Student: The target is a DUF5069 domain-containing protein from a Verrucomicrobiota bacterium: MRSACLPHHPAVAYLFLVRTMAPLDLTKTSPRSPRQELRGLCMLPRMIDIARAMLPGGDVGDYEIGREKTLSAVVLGVFGMSVRQFVQVVRDARTDDDVAEWLWPAATMPPDTLSTRLRGVTVSDVPAELRPEFQRLYSAEHPPDRLVFDVLDADDARAFARMA

The starting design is a 65-residue minibinder: MAFTRKERRKEIKKVLKKLKKKYREEIKEVKKEYKDKKEQEIKIKEIEEKFDKFEFMLFFIMGNH

Predicted complex (target, then binder):
Amino acid sequence: MRSACLPHHPAVAYLFLVRTMAPLDLTKTSPRSPRQELRGLCMLPRMIDIARAMLPGGDVGDYEIGREKTLSAVVLGVFGMSVRQFVQVVRDARTDDDVAEWLWPAATMPPDTLSTRLRGVTVSDVPAELRPEFQRLYSAEHPPDRLVFDVLDADDARAFARMA
Amino acid sequence: MAFTRKERRKEIKKVLKKLKKKYREEIKEVKKEYKDKKEQEIKIKEIEEKFDKFEFMLFFIMGNH
Repeated sequence: MRSACLPHHPAVAYLFLVRTMAPLDLTKTSPRSPRQELRGLCMLPRMIDIARAMLPGGDVGDYEIGREKTLSAVVLGVFGMSVRQFVQVVRDARTDDDVAEWLWPAATMPPDTLSTRLRGVTVSDVPAELRPEFQRLYSAEHPPDRLVFDVLDADDARAFARMA
Repeated sequence: MAFTRKERRKEIKKVLKKLKKKYREEIKEVKKEYKDKKEQEIKIKEIEEKFDKFEFMLFFIMGNH
């Protein structure tokens, strides 16, 4: 009458399921767009993908998060987190929402404020002193009404076009 | 051919360095030209706010690395 079959024990099954966020290989697939939002905060889904690429078995390729003076460093700063802490949160999460549940209580400011500032920024909104450098660095002249997020997405797409 | 992400990071750093130098020089000129400390502070604050807007835009651009 004993339930001696340990493979059916709920605690064992739960432990095998806890780590549902698999590593990513970002040399083979693009991370999500920086325009994508989690609870109204842009960049965060992309940062989760890059953190998954930092897990054992993953590969970040040329991508990174947390470099000083970058958008991802600003996002980490909203939650007062290091890169290492963020990667650990992602490692222990099953879903994007699990990550958000962990992060939001630590927020030092309303996280969606950043996205409100960026969502509609076009090439023509780039300061005139920076616009030539922006177009040079992204290797294309873009029409003035194109969103900056679209320019960044095109850059990701170019990185993987050779694989087709 | 297109810039790699590593090459782009290097170029953006150069752009930021040039902007910082430009705004430092503008602040120096304000300190020489304005004797009234209140008026001087207002002008410096205006320059610093302009630089902060440019720096934030560079952070946005660098978000694709």

How does it sit?

Tutor: Every structure and outcome here is predicted, and none is measured. On the binder's first helix, Arg5, Arg8 and Arg9 meet acidic target residues, including Glu64, Asp155 and Asp156. The second helix lays Phe56, Met57, Phe60 and Ile61 against a hydrophobic target surface that includes Leu118, Val121, Leu130 and Phe134.

Student: Characterise Phe3→Tyr/Arg8→Trp. Loop residue Phe3 touches target Arg136 and Leu137, while Arg8 contacts target Leu137, Tyr138 and Asp155.

Tutor: Predicted binding is greatly impaired, so the parent sequence, meaning the best so far, stays. No reliable pose emerges. Losing the salt bridge to Asp155 may contribute.

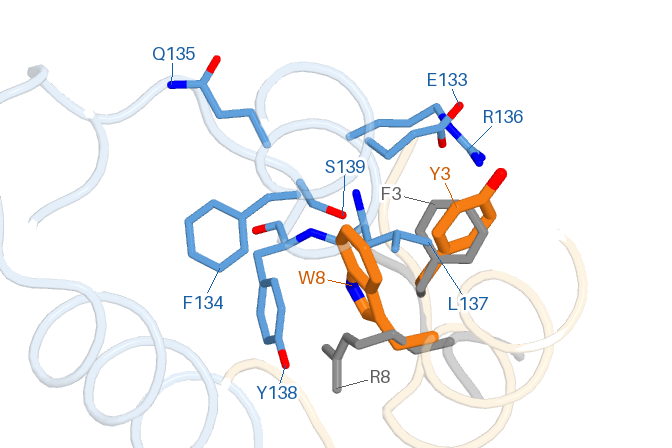
Phe3→Tyr/Arg8→Trp is overlaid on the earlier pose near target Arg136 and Leu137, with old side chains gray, new ones orange and target residues blue. Throughout, dashed lines are the polar contacts of just the one model drawn; the text goes by what most predictions agree on, which may be fewer bonds.

Student: What does Leu16→Phe/Glu55→Gly do to the interaction? These residues, one on each helix, both contact target Lys69.

Tutor: Nothing notable is predicted, and neither is kept. Phe16 still touches Lys69. The Glu55 salt bridge disappears, perhaps offset by new packing around target Leu71.

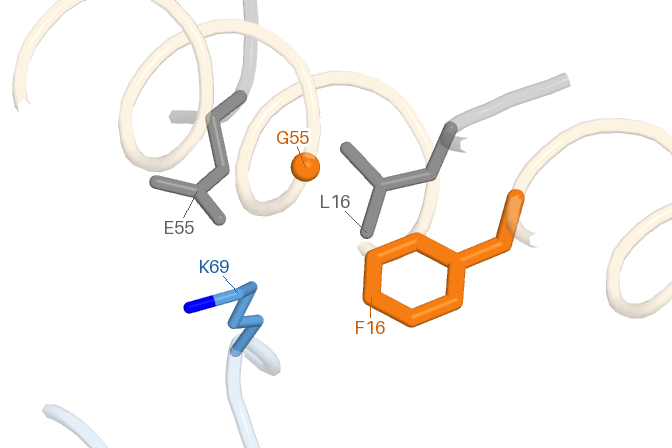
Leu16→Phe/Glu55→Gly is shown beside target Lys69.

Student: Would Arg5→Pro hurt the grip? Arg5 hydrogen-bonds to target Tyr63 and pairs with Asp155 and Asp156.

Tutor: Yes, it is predicted to weaken binding. Pro5 touches only target Asp62. The lost polar contacts probably matter, and proline may also disturb the helix.

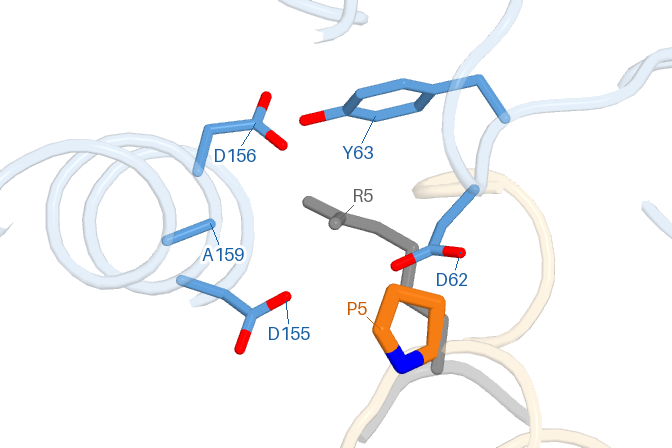
Arg5→Pro is shown with target Asp62, Tyr63, Asp155 and Asp156.

Student: First-helix Lys20 lies near another positive charge, target Lys69. Does Lys20→Asn bind more poorly, as my colleague thinks?

Tutor: No, predicted binding is comparable, and Lys20 stays. Asn20 makes no lasting contact, suggesting that the repulsion costs little.

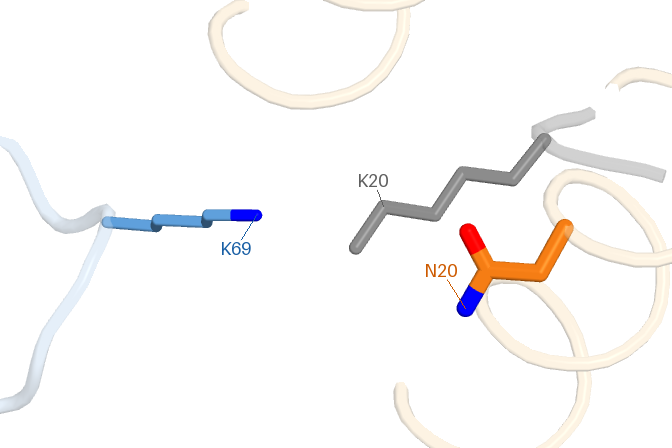
Lys20→Asn is shown near target Lys69.

Student: Characterise Ala2→Ile, where the opening loop grazes target Ser139.

Tutor: Predicted binding improves, and Ile2 joins the parent sequence. It only brushes target Ser139 and Arg162, so the contacts don't explain the gain.

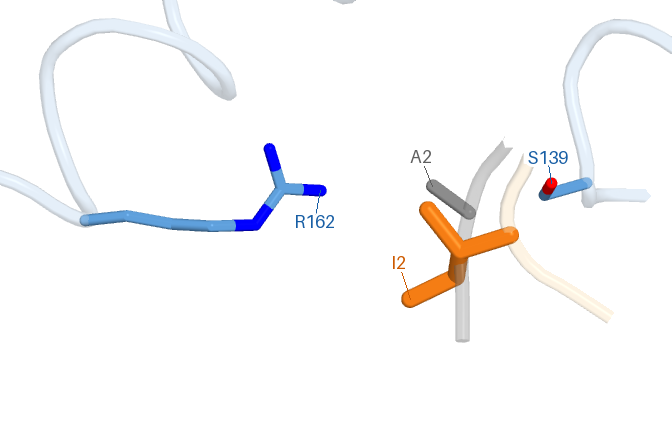
Ala2→Ile is shown with target Ser139 and Arg162.

Student: Say what Ile61→Leu does. Ile61 rests against target Phe134, and its backbone hydrogen-bonds to target Tyr138.

Tutor: It loosens the modelled interaction and is dropped. Both contacts survive, so the cause is unclear, though isoleucine's branching may fit better.

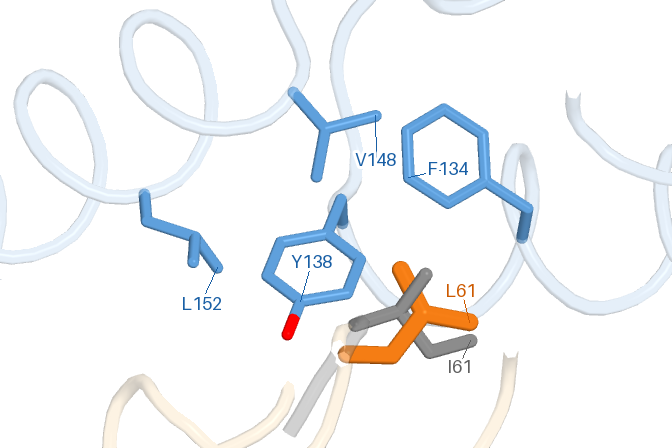
Ile61→Leu is shown among target Phe134, Tyr138, Val148 and Leu152.

Student: Would Phe59→His/His65→Gly hurt? Second-helix Phe59 touches target Lys69, Thr70 and Val74, and terminal His65 shares a backbone hydrogen bond with target Glu64.

Tutor: No, the predicted grip improves, and both carry forward. His59 keeps Lys69 and Thr70, Gly65's backbone bonds to target Thr70 and Ser72, and binder Asp52 pairs with Lys69. Glycine's flexibility may let the tail settle, but neither replacement can take sole credit.

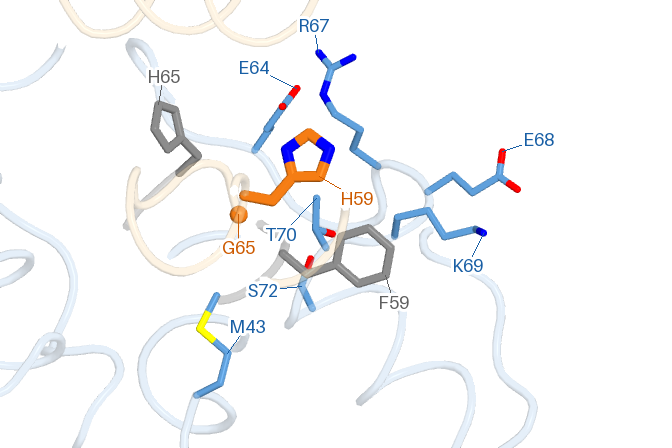
Phe59→His/His65→Gly is shown with target Glu64, Lys69, Thr70 and Ser72.

Student: My colleague expects poorer binding from Asn64→His. This tail asparagine only skims target Glu64, Arg67 and Thr70. Do you agree?

Tutor: Yes, predicted binding is far weaker. His64 packs against and hydrogen-bonds to target Glu64, but binder Ile61 loses target Val148. The new contact may come at the expense of hydrophobic packing.

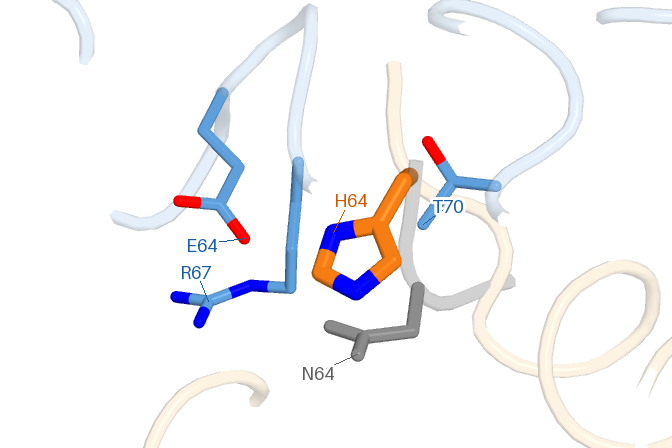
Asn64→His is shown with target Glu64, Arg67 and Thr70.

Student: Characterise Glu55→Asp/Gly65→Glu. Glu55 leans on target Lys69, and Gly65 bonds to target Thr70 and Ser72.

Tutor: Computed binding is greatly impaired. Asp55 pairs with Lys69 and Glu65 with target Arg46, but the pose shifts, and binder Asp52, Phe56 and Met57 each lose a contact. The new salt bridges apparently cannot compensate.

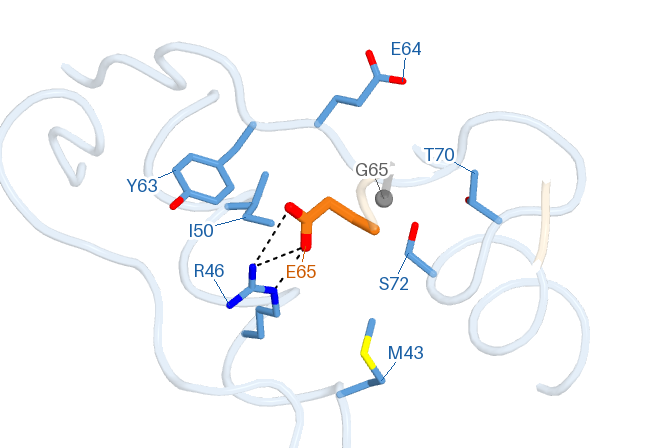
Gly65→Glu is shown with target Arg46, Tyr63, Thr70 and Ser72.

Student: What does Met1→His do? This first residue hardly reaches target Ser139.

Tutor: The predicted interaction simply holds, so the parent sequence is unchanged. His1 gains a backbone hydrogen bond to Ser139, seemingly worth little.

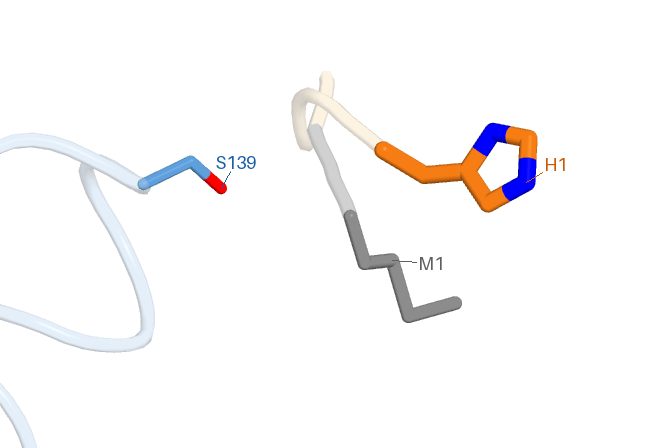
Met1→His is shown beside target Ser139.

Student: Would Met1→His/Lys53→Tyr/Phe54→Leu hurt the grip? On the second helix, Lys53 has no stable partner, while Phe54 touches target Pro127 and Glu129.

Tutor: No, predicted binding improves, and all three are kept. Tyr53 lies against Pro127, while binder Leu54, Leu58 and Ile61 gain contact with target Leu130, though Met57 loses it. Since His1 alone changes little, the gain probably involves this hydrophobic repacking.

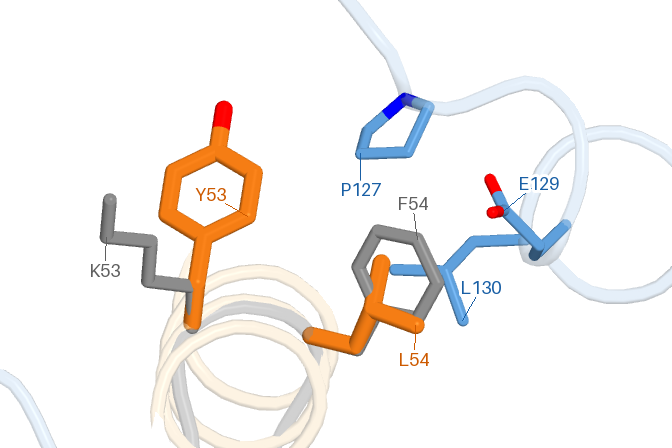
Lys53→Tyr/Phe54→Leu is shown with target Pro127, Glu129 and Leu130.

Student: Is Glu11→Asp/Val15→Tyr/Met62→Trp a poorer binder, as my colleague suspects? First-helix Glu11 pairs with target Arg136, Val15 touches target Glu133, and second-helix Met62 contacts target Phe134, Leu137 and Tyr138.

Tutor: Yes, it is predicted to be much poorer. Trp62 keeps only Leu137, suggesting that a rigid ring fits less well than flexible methionine. Tyr15 gains a hydrogen bond, but Asp11 sits near the like-charged Glu133, so the blame may be shared.

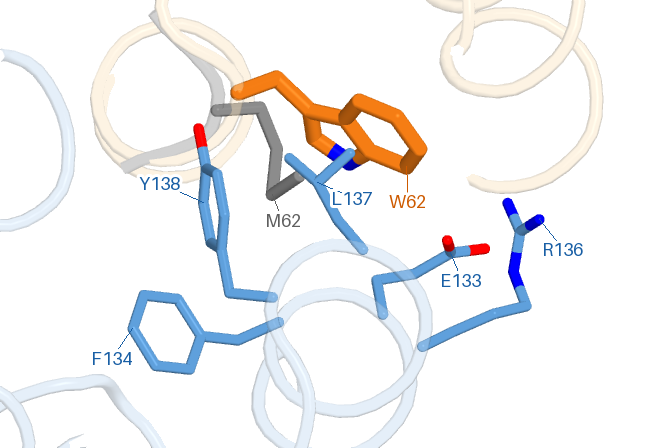
Met62→Trp is shown with target Phe134, Leu137 and Tyr138.

Student: Characterise Val15→Leu/His59→Arg/Gly63→Ala. Val15 meets target Glu133, His59 meets target Lys69 and Thr70, and tail residue Gly63 grazes target Tyr138 and Leu152.

Tutor: Predicted binding is impaired. Leu15 keeps its contact, Ala63 reaches target Met43 and Leu71, and Arg59 puts positive charge beside Lys69, which loses its bridge to binder Asp52. Repulsion is one plausible cause.

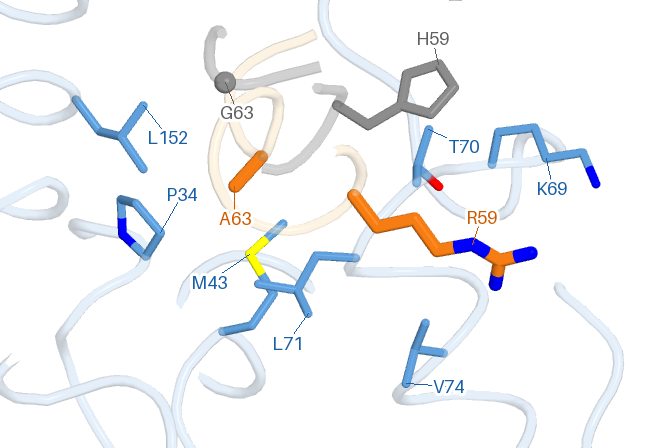
His59→Arg/Gly63→Ala is shown with target Met43, Lys69, Thr70 and Leu71.

Student: Say what Phe3→Gln/Leu58→Val/Gly65→Val does. The old residues contact target Leu137, Leu130, and Thr70 and Ser72, respectively.

Tutor: It loosens the predicted interaction. Gln3 scarcely reaches Leu137, second-helix Val58 retains Leu130, and Val65 gains target Met43 and Leu71 but loses the Thr70 bond. Lost aromatic packing or a bulkier tail could be responsible.

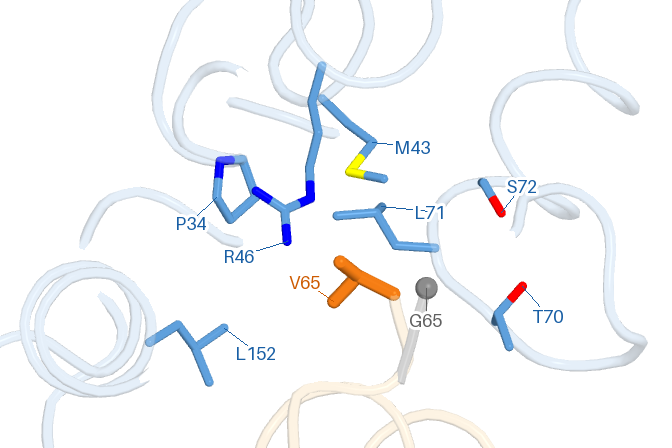
Gly65→Val is shown with target Met43, Thr70, Leu71 and Ser72.

Student: Would Arg9→Met/Leu19→Val/Phe56→Leu hurt? Arg9 bonds to target Asp62's backbone, first-helix Leu19 brushes target Leu130, and Phe56 covers target Thr70, Leu71, Val74 and Leu118.

Tutor: Yes, binding is expected to weaken. Met9 and Val19 make no lasting contact, and Leu56 misses Val74 and Leu118. Both the lost hydrogen bond and the reduced hydrophobic cover may count.

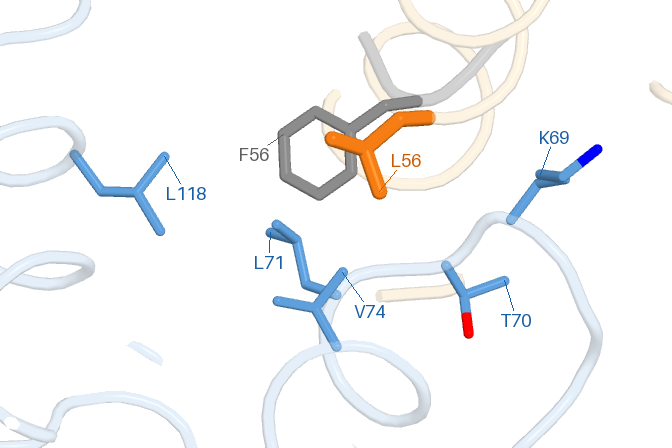
Phe56→Leu is shown with target Thr70, Leu71, Val74 and Leu118.

Student: My colleague thinks Leu54→Arg/Asn64→Glu binds more poorly. Leu54 touches target Pro127, Glu129 and Leu130, and Asn64 makes only glancing contacts. What is your opinion?

Tutor: Predicted binding is comparable, and the parent sequence stays. Arg54 pairs with Glu129, and binder Glu64 with target Arg67. Repulsion from the target's own Glu64, and contacts lost by binder Lys50 and Tyr53, may cancel those gains.

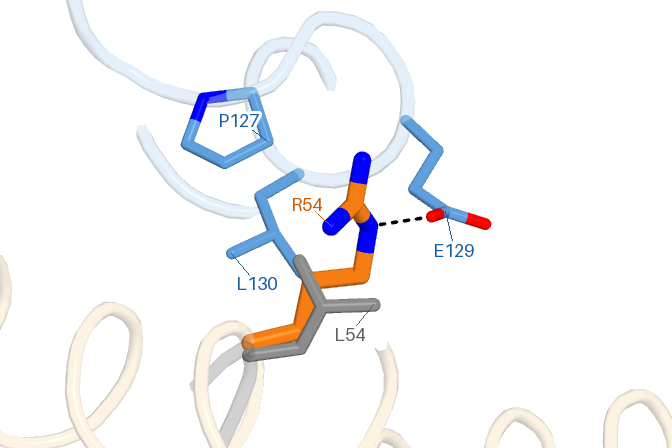
Leu54→Arg is shown with target Pro127, Glu129 and Leu130.

Student: Characterise Arg8→Tyr. Arg8 lies against target Leu137 and pairs with target Asp155.

Tutor: Predicted binding is impaired. Tyr8 touches both, but a hydrogen bond replaces the salt bridge. Together with the tryptophan design, this suggests that positive charge matters here.

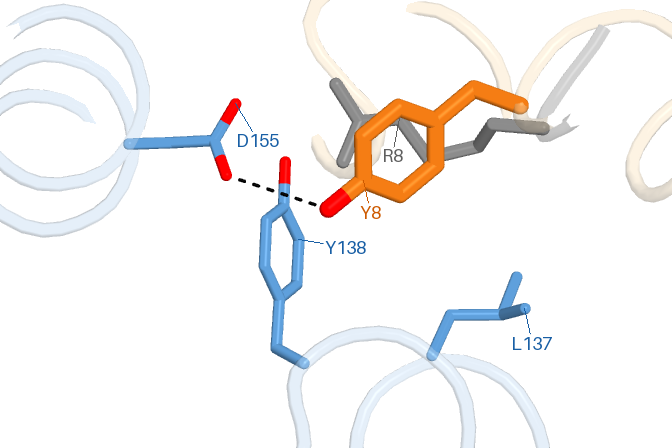
Arg8→Tyr is shown with target Leu137, Tyr138 and Asp155.

Student: Which design is best overall?

Tutor: The one carrying Met1→His/Ala2→Ile/Lys53→Tyr/Phe54→Leu/Phe59→His/His65→Gly. It has a confidently modelled interface and is predicted to bind far better than the start: HIFTRKERRKEIKKVLKKLKKKYREEIKEVKKEYKDKKEQEIKIKEIEEKFDYLEFMLHFIMGNG

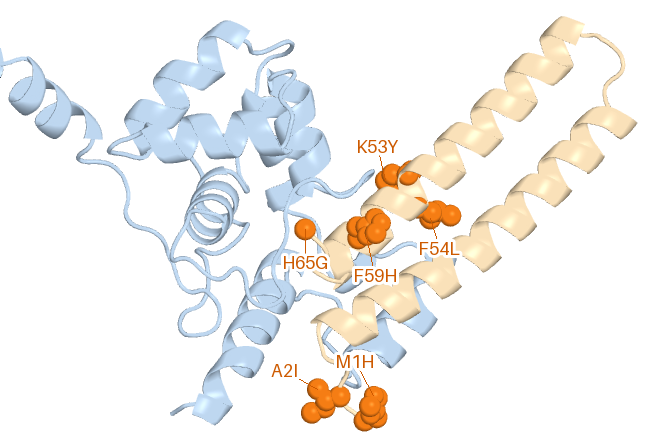
The final complex shows the target in pale blue and the binder in pale orange, with changed side chains as orange spheres.

Student: What does this target want from a binder?

Tutor: The predictions favor a hydrophobic second helix flanked by matched charges. Binder Phe56, Phe60, Ile61 and Met62 cover the target surface running from Leu71 and Leu118 to Phe134 and Tyr138, although Phe60 is never varied. Shape seems to matter there, since even leucine at 61 fares worse. Arginines at binder positions 5 and 8 suit the target's Asp155 region. Binder Tyr53 with Leu54, and His59 with Gly65, are favored in combination.

The predictions argue against proline at binder position 5, aromatics at 8 and histidine at 64. Less certainly, because other replacements accompany them, they also disfavor a smaller residue at 56, arginine at 59, tryptophan at 62 and added bulk at 65.